# Editing an antibody against a Bacillus HicB family antitoxin

The surface that this antibody Fv covered in the models was a lysine-rich patch of helices and loops on a HicB family antitoxin from Bacillus, possibly a single domain of it. Every structure and effect here came from prediction rather than measurement, and real binding may differ.

Target: MKKAFSLRLPEELHKGASVKASNDGLSLQSYIQSLIEKDLNITVAPRVIPLIDKIRHACKTKKLKDRFTTKDIQDWIRKNKIINDQSGEEYSNASVQSLLSNSSYDNKDKNKNLNKKVLNRKLNSENVYEYWF

Starting antibody: VH: DVQLQESGPSLVKPSQTLSLTCSVTGDSVSSDQWSWIRKFPGNRLEYMGFVSYKGETDYNPSLKSRISITRDTSKNQYYLDLNSVTTEDTATYYCANANFYYWGQGTLVTVSA VL: DIVLTQSPATLSVTPGNSVSLSCRASQSVDFLLHWYQQKSHESPRLLIKYVSVRLSGIPSRFSGSGSGTDFTLSINSVETEDFGMYFCQQGYSLIDTFGGGTKLEIK

Co-folded model of the target and the binder:
């Protein structure tokens, strides 16, 4: 049984949480619920696997190159049918681009984002970002 | 639409090299990573190894001294060579991409004197 | 190597009934557990990735659950087209391994 309540958030926090949820393929409600579950150390809903964790494990098992571009990830998703388990659809190209940028250590956008910083990045000779853990 | 097709001999004598070809259509062999899997009598599946988009290989340690996986981008094919086979190598051999989403039909290879 | 033990080896069911297939890993595989179906004379078909994520085109009667070392594939209201072999596979280690399979057959 679910109980409803209204939650108002400061604009920047709402935007940051919405971006983070979208990048992870979650509704804002599911994202907030997962944070509460983590803080309380309980599990009520089936685990939803963030895309960044799927990417990390693919790199560890050599199923994805250690140093990758946004296109490499988009191609990997399409070729391997990597599914967003909230929507049942493949991750969009735009959400992949946002995830990689927002998860990078050097992303200091003054519009706060809540993504954990886990990626290094550098422009290559073709002026395209390469990313690595 | 990606399709994989195994080809090669159905009978190989002990101590010989088992050589199989996987023909890939609908994608470039250089744009994905490709594996070989075999199914023994009794339905046990064994991952054998793969070749990466850069041509690097990684093999199941149980086969490491006997296995070679290579590719030919001009023919859009990749290959399995398994040296010094015994009757224990009798199996249905599958090619597949490295995440096992696309599979070939499989080809039965019998190792017999 | 990570050993995946599937049980039961054979499961007989009347169409319309529901079943659960077990896969147990010798060590934690986190979320890197996947399920395949193989019908007679066909190649394996990927059903579920990452424990619980159905691929496009897989009927909603298939569901996956579990964590760590214990995983379950559930088929709600089995249909005649569902009979065949089911395998789990772990992608946690560099060396992928498969379970021994469960044969789903008509009762």
């Amino acid at each position: 049984m679910k109980k409803a309540f209204s939650l108002r958030l400061p604009e920047e926090l709402h935007k940051g949480a919405s971006v983070k949820a979208s990048n992870d393929g979650l509704s804002l409600q599911s994202y907030i619920q997962s944070l509460i579950e983590k803080d309380l150390n309980i599990t009520v809903a089936p685990r939803v696997i963030p895309l960044i964790d799927k990417i990390r494990h693919a790199c560890k098992t050599k199923k994805l190159k250690d140093r990758f571009t946004t296109k490499d990830i988009q191609d990997w998703i399409r070729k391997n049918k990597i599914i967003n388990d909230q929507s049942g659809e493949e991750y969009s190209n735009a959400s992949v681009q946002s995830l990689l940028s927002n998860s990078s250590y050097d992303n200091k956008d003054k519009n706060k984002n809540l993504n954990k910083k886990v990626l290094n990045r550098k422009l290559n000779s073709e002026n395209v970002y390469e990313y690595w853990f | 639409d990606v399709q994989l097709q195994e080809s090669g001999p159905s009978l190989v004598k002990p101590s010989q090299t088992l050589s199989l070809t996987c023909s890939v259509t609908g994608d470039s062999v250089s744009s994905d990573q490709w594996s070989w899997i075999r199914k023994f009598p009794g339905n046990r599946l064994e991952y054998m190894g793969f070749v990466s988009y850069k041509g690097e290989t990684d093999y199941n340690p149980s086969l490491k001294s006997r296995i070679s996986i290579t590719r030919d981008t001009s023919k859009n094919q990749y290959y399995l060579d398994l040296n010094s086979v015994t009757t224990e190598d009798t199996a249905t051999y599958y090619c597949a991409n490295a995440n096992f989403y696309y599979w070939g039909q499989g080809t039965l290879v019998t190792v017999s004197a | 190597d990570i050993v995946l033990t599937q049980s039961p080896a054979t499961l007989s069911v009347t169409p319309g009934n529901s079943v659960s297939l077990s896969c147990r890993a010798s060590q934690s595989v986190d979320f890197l557990l996947h399920w395949y179906q193989q019908k007679s004379h066909e190649s394996p078909r990927l059903l579920i990735k990452y424990v619980s994520v159905r691929l496009s085109g897989i009927p909603s009667r298939f569901s996956g659950s579990g964590s760590g070392t214990d995983f379950t594939l559930s088929i709600n209201s089995v249909e005649t087209e569902d009979f065949g072999m089911y395998f789990c596979q772990q992608g946690y280690s560099l060396i992928d391994t498969f379970g021994g399979g469960t044969k789903l057959e008509i009762k």

Numbering runs sequentially along each chain. Antibody residues are labelled heavy-chain or light-chain, and all others belong to the target. Initially, the heavy chain covered Lys62 to Lys65 and Lys79 to Lys81, while the light chain reached from Arg47 to Lys63 and across to Asp85. Each round was built on, and compared with, the best design so far.

## Round 1: light-chain V53S + S93D

Light-chain V53S + S93D brought a large predicted gain, and both edits were kept. In CDR-L2, the valine had rested against Ile83 and Asp85, whereas the serine hydrogen-bonded to Asp85. A hydroxyl plausibly suited that carboxylate better than a methyl group did. Light-chain position 93 only grazed Thr61 before and after. Heavy-chain contacts also shifted, with its Asp32 gaining a salt bridge to Lys79 and its Asp58 losing one to Lys62.

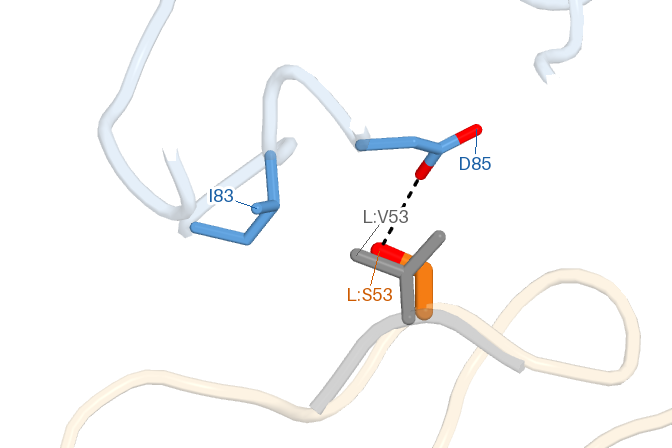
Light-chain V53S beside Ile83 and Asp85, with the old side chain gray, the new one orange and target residues blue. The close-ups each come from a single predicted structure, whose polar contacts are dashed; the text follows the consensus of the predictions, so the two can differ.

## Round 2: heavy-chain E56W

With heavy-chain E56W, predicted binding was far weaker. The CDR-H2 glutamate had formed a salt bridge with Lys62, and the tryptophan variant could not be placed reliably. Lost charge pairing or added bulk could have been responsible.

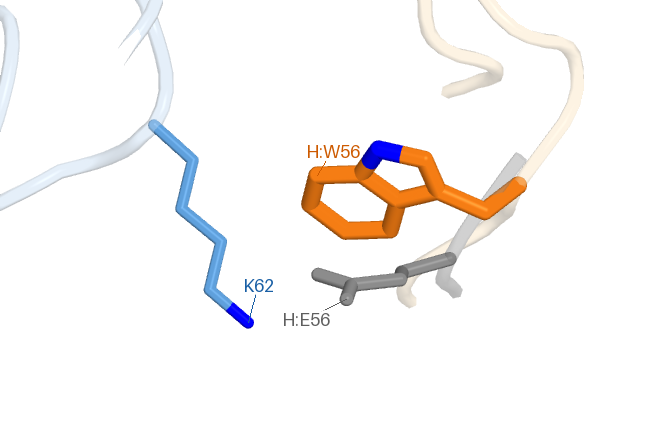
Heavy-chain E56W near Lys62.

## Round 3: heavy-chain D58E + Y101L

Heavy-chain D58E + Y101L was computed to be favorable and was carried forward. The CDR-H2 aspartate had lacked a stable contact, and the longer glutamate just reached Lys62. In CDR-H3, the tyrosine had leaned on Lys81, while the leucine met both Asn80 and Lys81. A closer fit may have helped, but neither edit was tested alone.

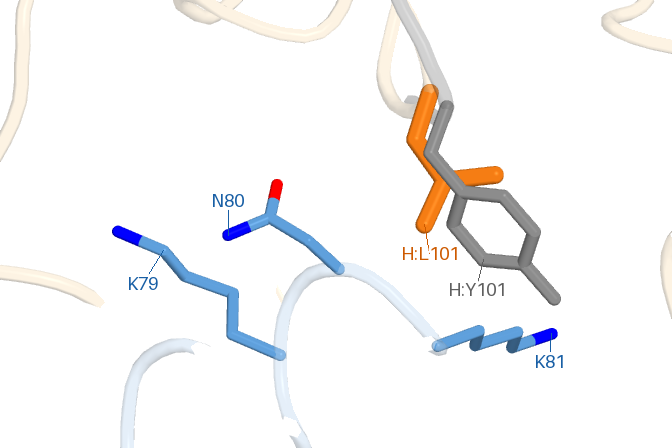
Heavy-chain Y101L with Lys79, Asn80 and Lys81.

## Round 4: heavy-chain S52F + Y53E

Predicted affinity fell sharply with heavy-chain S52F + Y53E. The phenylalanine lay against Lys62, which the serine had only brushed. However, the tyrosine had covered Leu64 and Lys65 and hydrogen-bonded to Asp66, and the glutamate held none of these. Losing the ring and placing an acid near Asp66 may both have hurt.

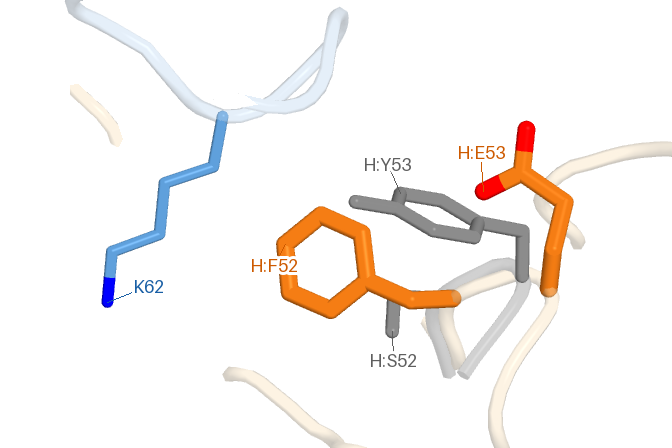
Heavy-chain S52F + Y53E near Lys62, with the old binder overlaid on the new pose.

## Round 5: heavy-chain Y53F

Heavy-chain Y53F left predicted binding about the same and was not adopted. The hydrogen bonds to Asp66 disappeared, but the ring settled against Lys62, Lys63 and Leu64. Aromatic packing therefore seemed more important here than the hydroxyl.

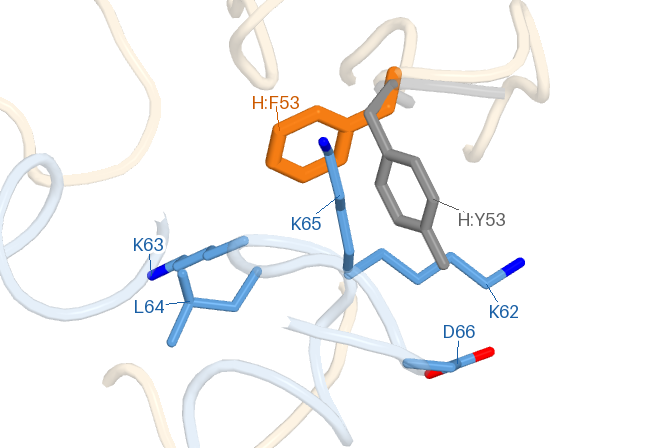
Heavy-chain Y53F beside the loop from Lys62 to Asp66.

## Round 6: heavy-chain D27Y + light-chain F31M

Heavy-chain D27Y + light-chain F31M produced a large predicted loss. The tyrosine touched Lys79 and hydrogen-bonded to Asn80, but both salt bridges from CDR-H1 to Lys79 vanished. In CDR-L1, the methionine retained Arg47 and Ile49 while giving up the phenylalanine's contacts with Asp53, Lys54 and His57. Either change could have been costly.

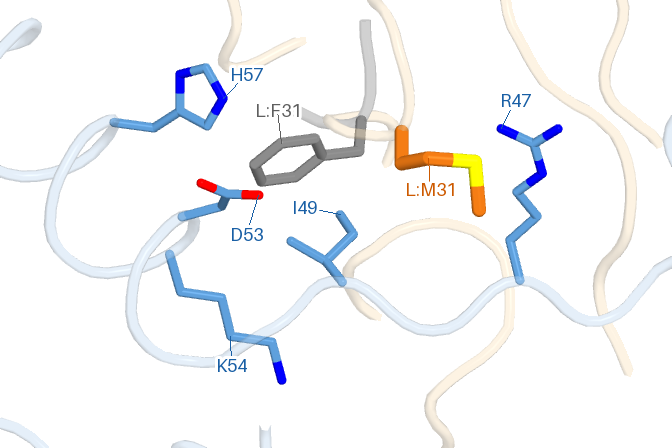
Light-chain F31M with Arg47, Ile49, Asp53, Lys54 and His57.

## Round 7: heavy-chain N97K + light-chain D96S

Heavy-chain N97K + light-chain D96S was computed to be strongly unfavorable. The asparagine had hydrogen-bonded to Asn80, and the aspartate had paired with Lys63. No trustworthy pose emerged, but adding a positive charge and removing a negative one probably suited this basic surface poorly.

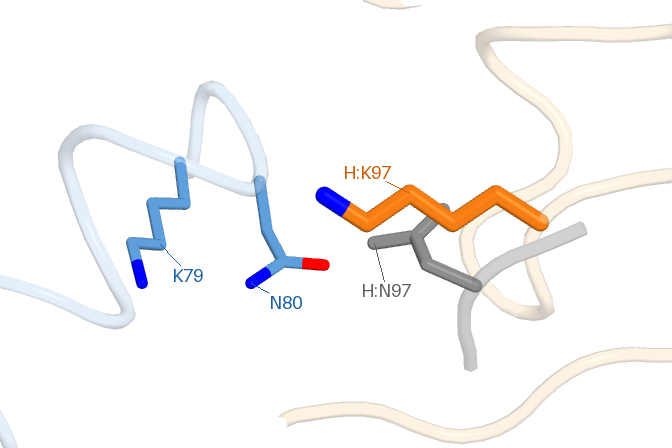
Heavy-chain N97K near Lys79 and Asn80.

## Round 8: heavy-chain S31N

Predicted affinity was essentially unchanged by heavy-chain S31N, which was set aside. The serine had barely reached Lys79, and the asparagine hydrogen-bonded to it through its own backbone, an interaction that needs no particular side chain.

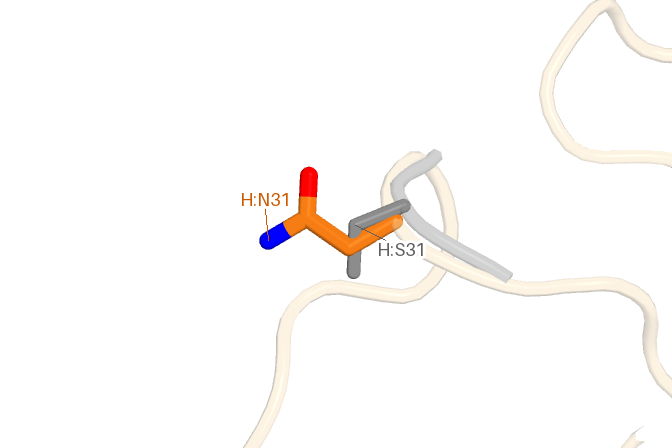
Heavy-chain S31N, with the old binder overlaid on the new pose.

## Round 9: light-chain F31Y

Light-chain F31Y made predicted binding weaker. The tyrosine still met Arg47 and Ile49 and hydrogen-bonded to the backbone of Asp53, but it lost the packing along Asp53, Lys54 and His57. Accommodating the hydroxyl may have drawn the ring away from the helix.

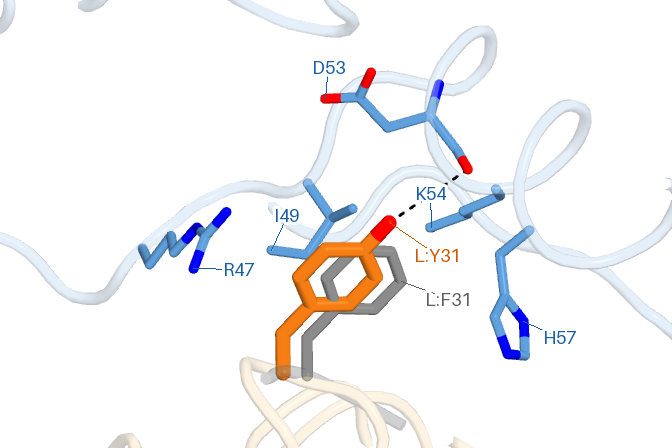
Light-chain F31Y among Arg47, Ile49, Asp53, Lys54 and His57.

## Round 10: heavy-chain S31H + N99Y

Heavy-chain S31H + N99Y was computed to be roughly neutral and was not retained. The histidine made a backbone hydrogen bond to Lys79. The tyrosine spread across Lys63, Trp76 and Asn80, but the hydrogen bonds to Asn80 from heavy-chain positions 97 and 99 were lost. Extra packing perhaps offset the missing polar contacts.

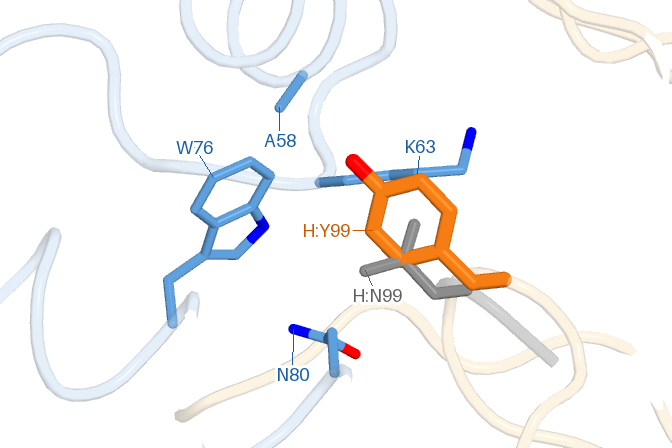
Heavy-chain N99Y with Ala58, Lys63, Trp76 and Asn80.

## Round 11: light-chain Y50L + D96H

A large predicted loss followed light-chain Y50L + D96H. The tyrosine had lain against Lys54, and the aspartate had formed the salt bridge with Lys63. With no dependable pose for the variant, the effects of removing the ring and the charge could not be separated.

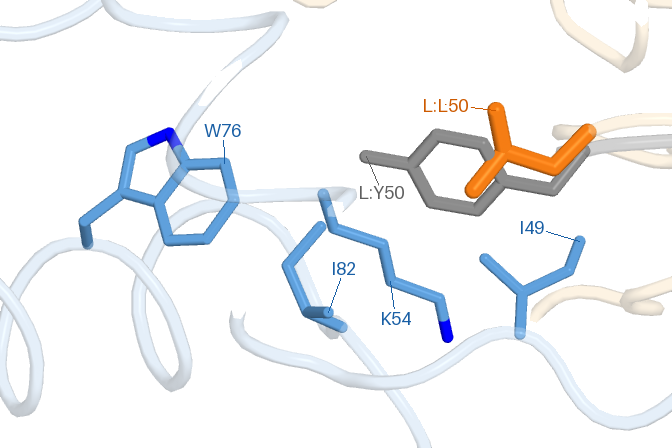
Light-chain Y50L near Ile49, Lys54, Trp76 and Ile82, with the variant overlaid on the earlier pose.

## Round 12: heavy-chain D32Q + Q33Y

Predicted affinity was lower with heavy-chain D32Q + Q33Y. The new glutamine touched Lys79 but could not replace the aspartate's salt bridge. The tyrosine packed along Lys62 to Leu64 without the original hydrogen bonds to the Thr61 and Lys62 backbone. Heavy-chain Glu56 also lost its bridge to Lys62. The added packing apparently did not repay these losses.

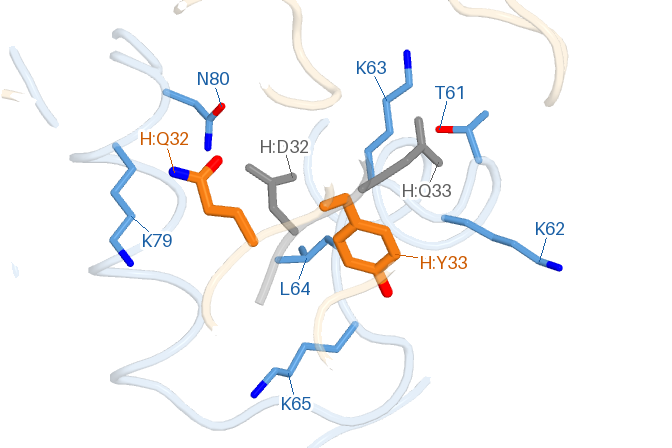
Heavy-chain D32Q + Q33Y with Thr61 to Lys65, Lys79 and Asn80.

## Round 13: heavy-chain Q33H + light-chain V51I

Heavy-chain Q33H + light-chain V51I was computed to be unfavorable. The histidine bonded to the backbone of Lys62 and Leu64 instead of Thr61 and Lys62, and neighboring heavy-chain Asp32 lost its bridge to Lys79. Light-chain position 51 made no lasting contact in either form, so the histidine was the likelier cause, though this was unproven.

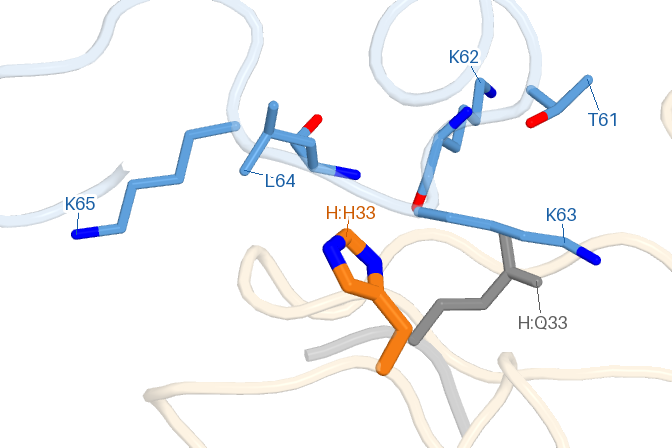
Heavy-chain Q33H along Thr61 to Lys65.

## Round 14: heavy-chain N97L + light-chain F31Y

Heavy-chain N97L + light-chain F31Y gave weaker predicted binding. The leucine exchanged a hydrogen bond to Asn80 for packing on Lys79. The tyrosine again bonded to the Asp53 backbone, but packed only against Ile49. Since F31Y alone had already brought a predicted loss, the leucine's share remained unclear.

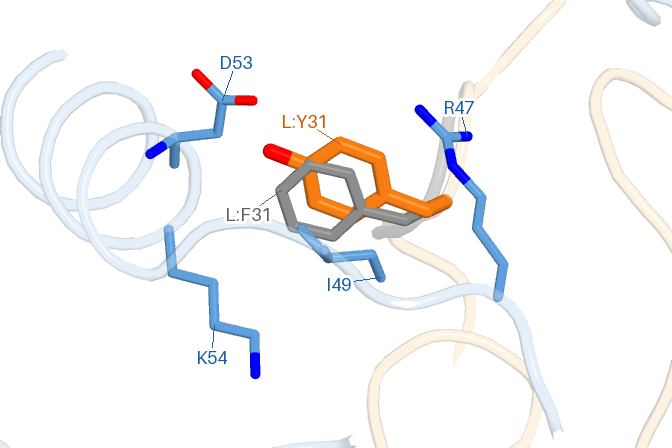
Light-chain F31Y near Arg47, Ile49, Asp53 and Lys54, with the old binder overlaid on the new pose.

## Round 15: light-chain D93S

Light-chain D93S made little difference to predicted binding, and the aspartate stayed. Both residues only skimmed Thr61. This reversal suggested that light-chain V53S had supplied most of the predicted gain in round 1.

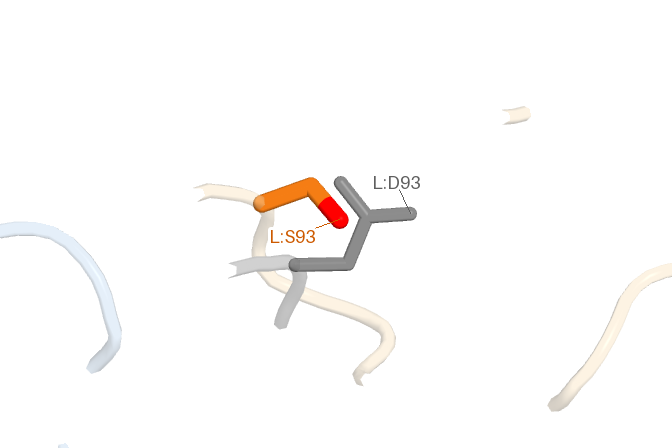
Light-chain D93S in close-up.

## Round 16: heavy-chain N99E

Predicted affinity was higher with heavy-chain N99E, and the edit was kept. The glutamate still packed against Asn80 but hydrogen-bonded to Trp76 instead. Its longer reach, and its negative charge among lysines, may have helped. Light-chain Asp96 lost its salt bridge to Lys63, so that pairing appeared dispensable in this setting.

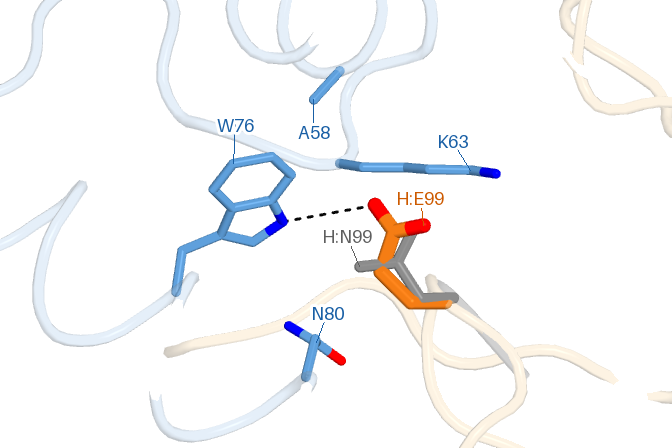
Heavy-chain N99E with Ala58, Lys63, Trp76 and Asn80.

## Round 17: heavy-chain F50Y + N97D

Heavy-chain F50Y + N97D left predicted binding much weaker. The tyrosine scarcely met Lys62, where the phenylalanine had packed, and the aspartate lost the asparagine's hydrogen bond to Asn80. Aspartate cannot donate a hydrogen bond as an amide can, which may have mattered, although neither edit was isolated.

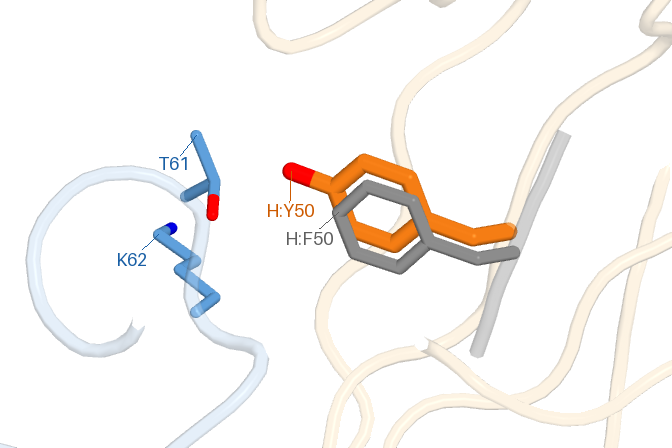
Heavy-chain F50Y beside Thr61 and Lys62.

## The resulting design and the target's preferences

The best design overall came from round 16 and carried light-chain V53S + S93D and heavy-chain D58E + Y101L + N99E. Its predicted binding was far stronger than at the start, with moderate confidence in the modelled interface.

Final antibody: VH: DVQLQESGPSLVKPSQTLSLTCSVTGDSVSSDQWSWIRKFPGNRLEYMGFVSYKGETEYNPSLKSRISITRDTSKNQYYLDLNSVTTEDTATYYCANAEFLYWGQGTLVTVSA VL: DIVLTQSPATLSVTPGNSVSLSCRASQSVDFLLHWYQQKSHESPRLLIKYVSSRLSGIPSRFSGSGSGTDFTLSINSVETEDFGMYFCQQGYDLIDTFGGGTKLEIK

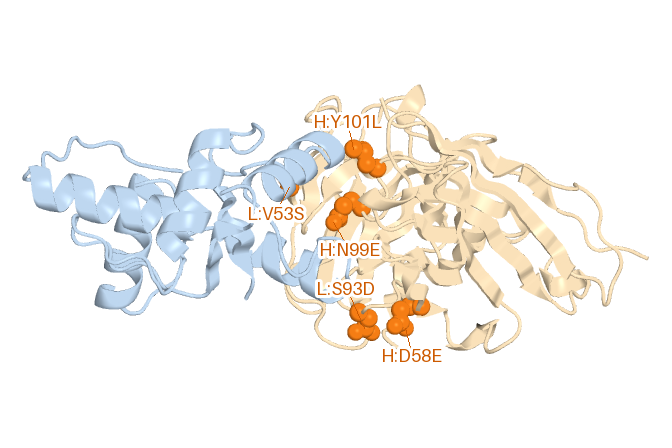
The final complex, with the target pale blue, the binder pale orange and the changed side chains as orange spheres.

The predictions favored well-placed acids on the heavy chain: Asp27 and Asp32 facing the target's Lys79, Glu56 facing Lys62, and Glu99 reaching Trp76. They also favored small hydrogen-bonding groups, with light-chain Ser53 at Asp85 and, less certainly, heavy-chain Gln33 at the loop backbone and heavy-chain Asn97 at Asn80.

Packing was best served by light-chain Phe31 along the helix bearing Lys54 and His57, and by an aromatic ring at heavy-chain position 53. Heavy-chain Phe50 and Leu101 and light-chain Tyr50 also belonged to the favored interface, though they were only varied in pairs. Heavy-chain position 31 and light-chain position 93 tolerated the changes tried.

The predictions argued against trading the acids at Lys62 and Lys79 for neutral residues, adding a hydroxyl to light-chain Phe31, or assuming that any acid would suit a basic surface. Negative charge seemed most useful where it could reach a partner without displacing an aromatic ring or a needed hydrogen-bond donor.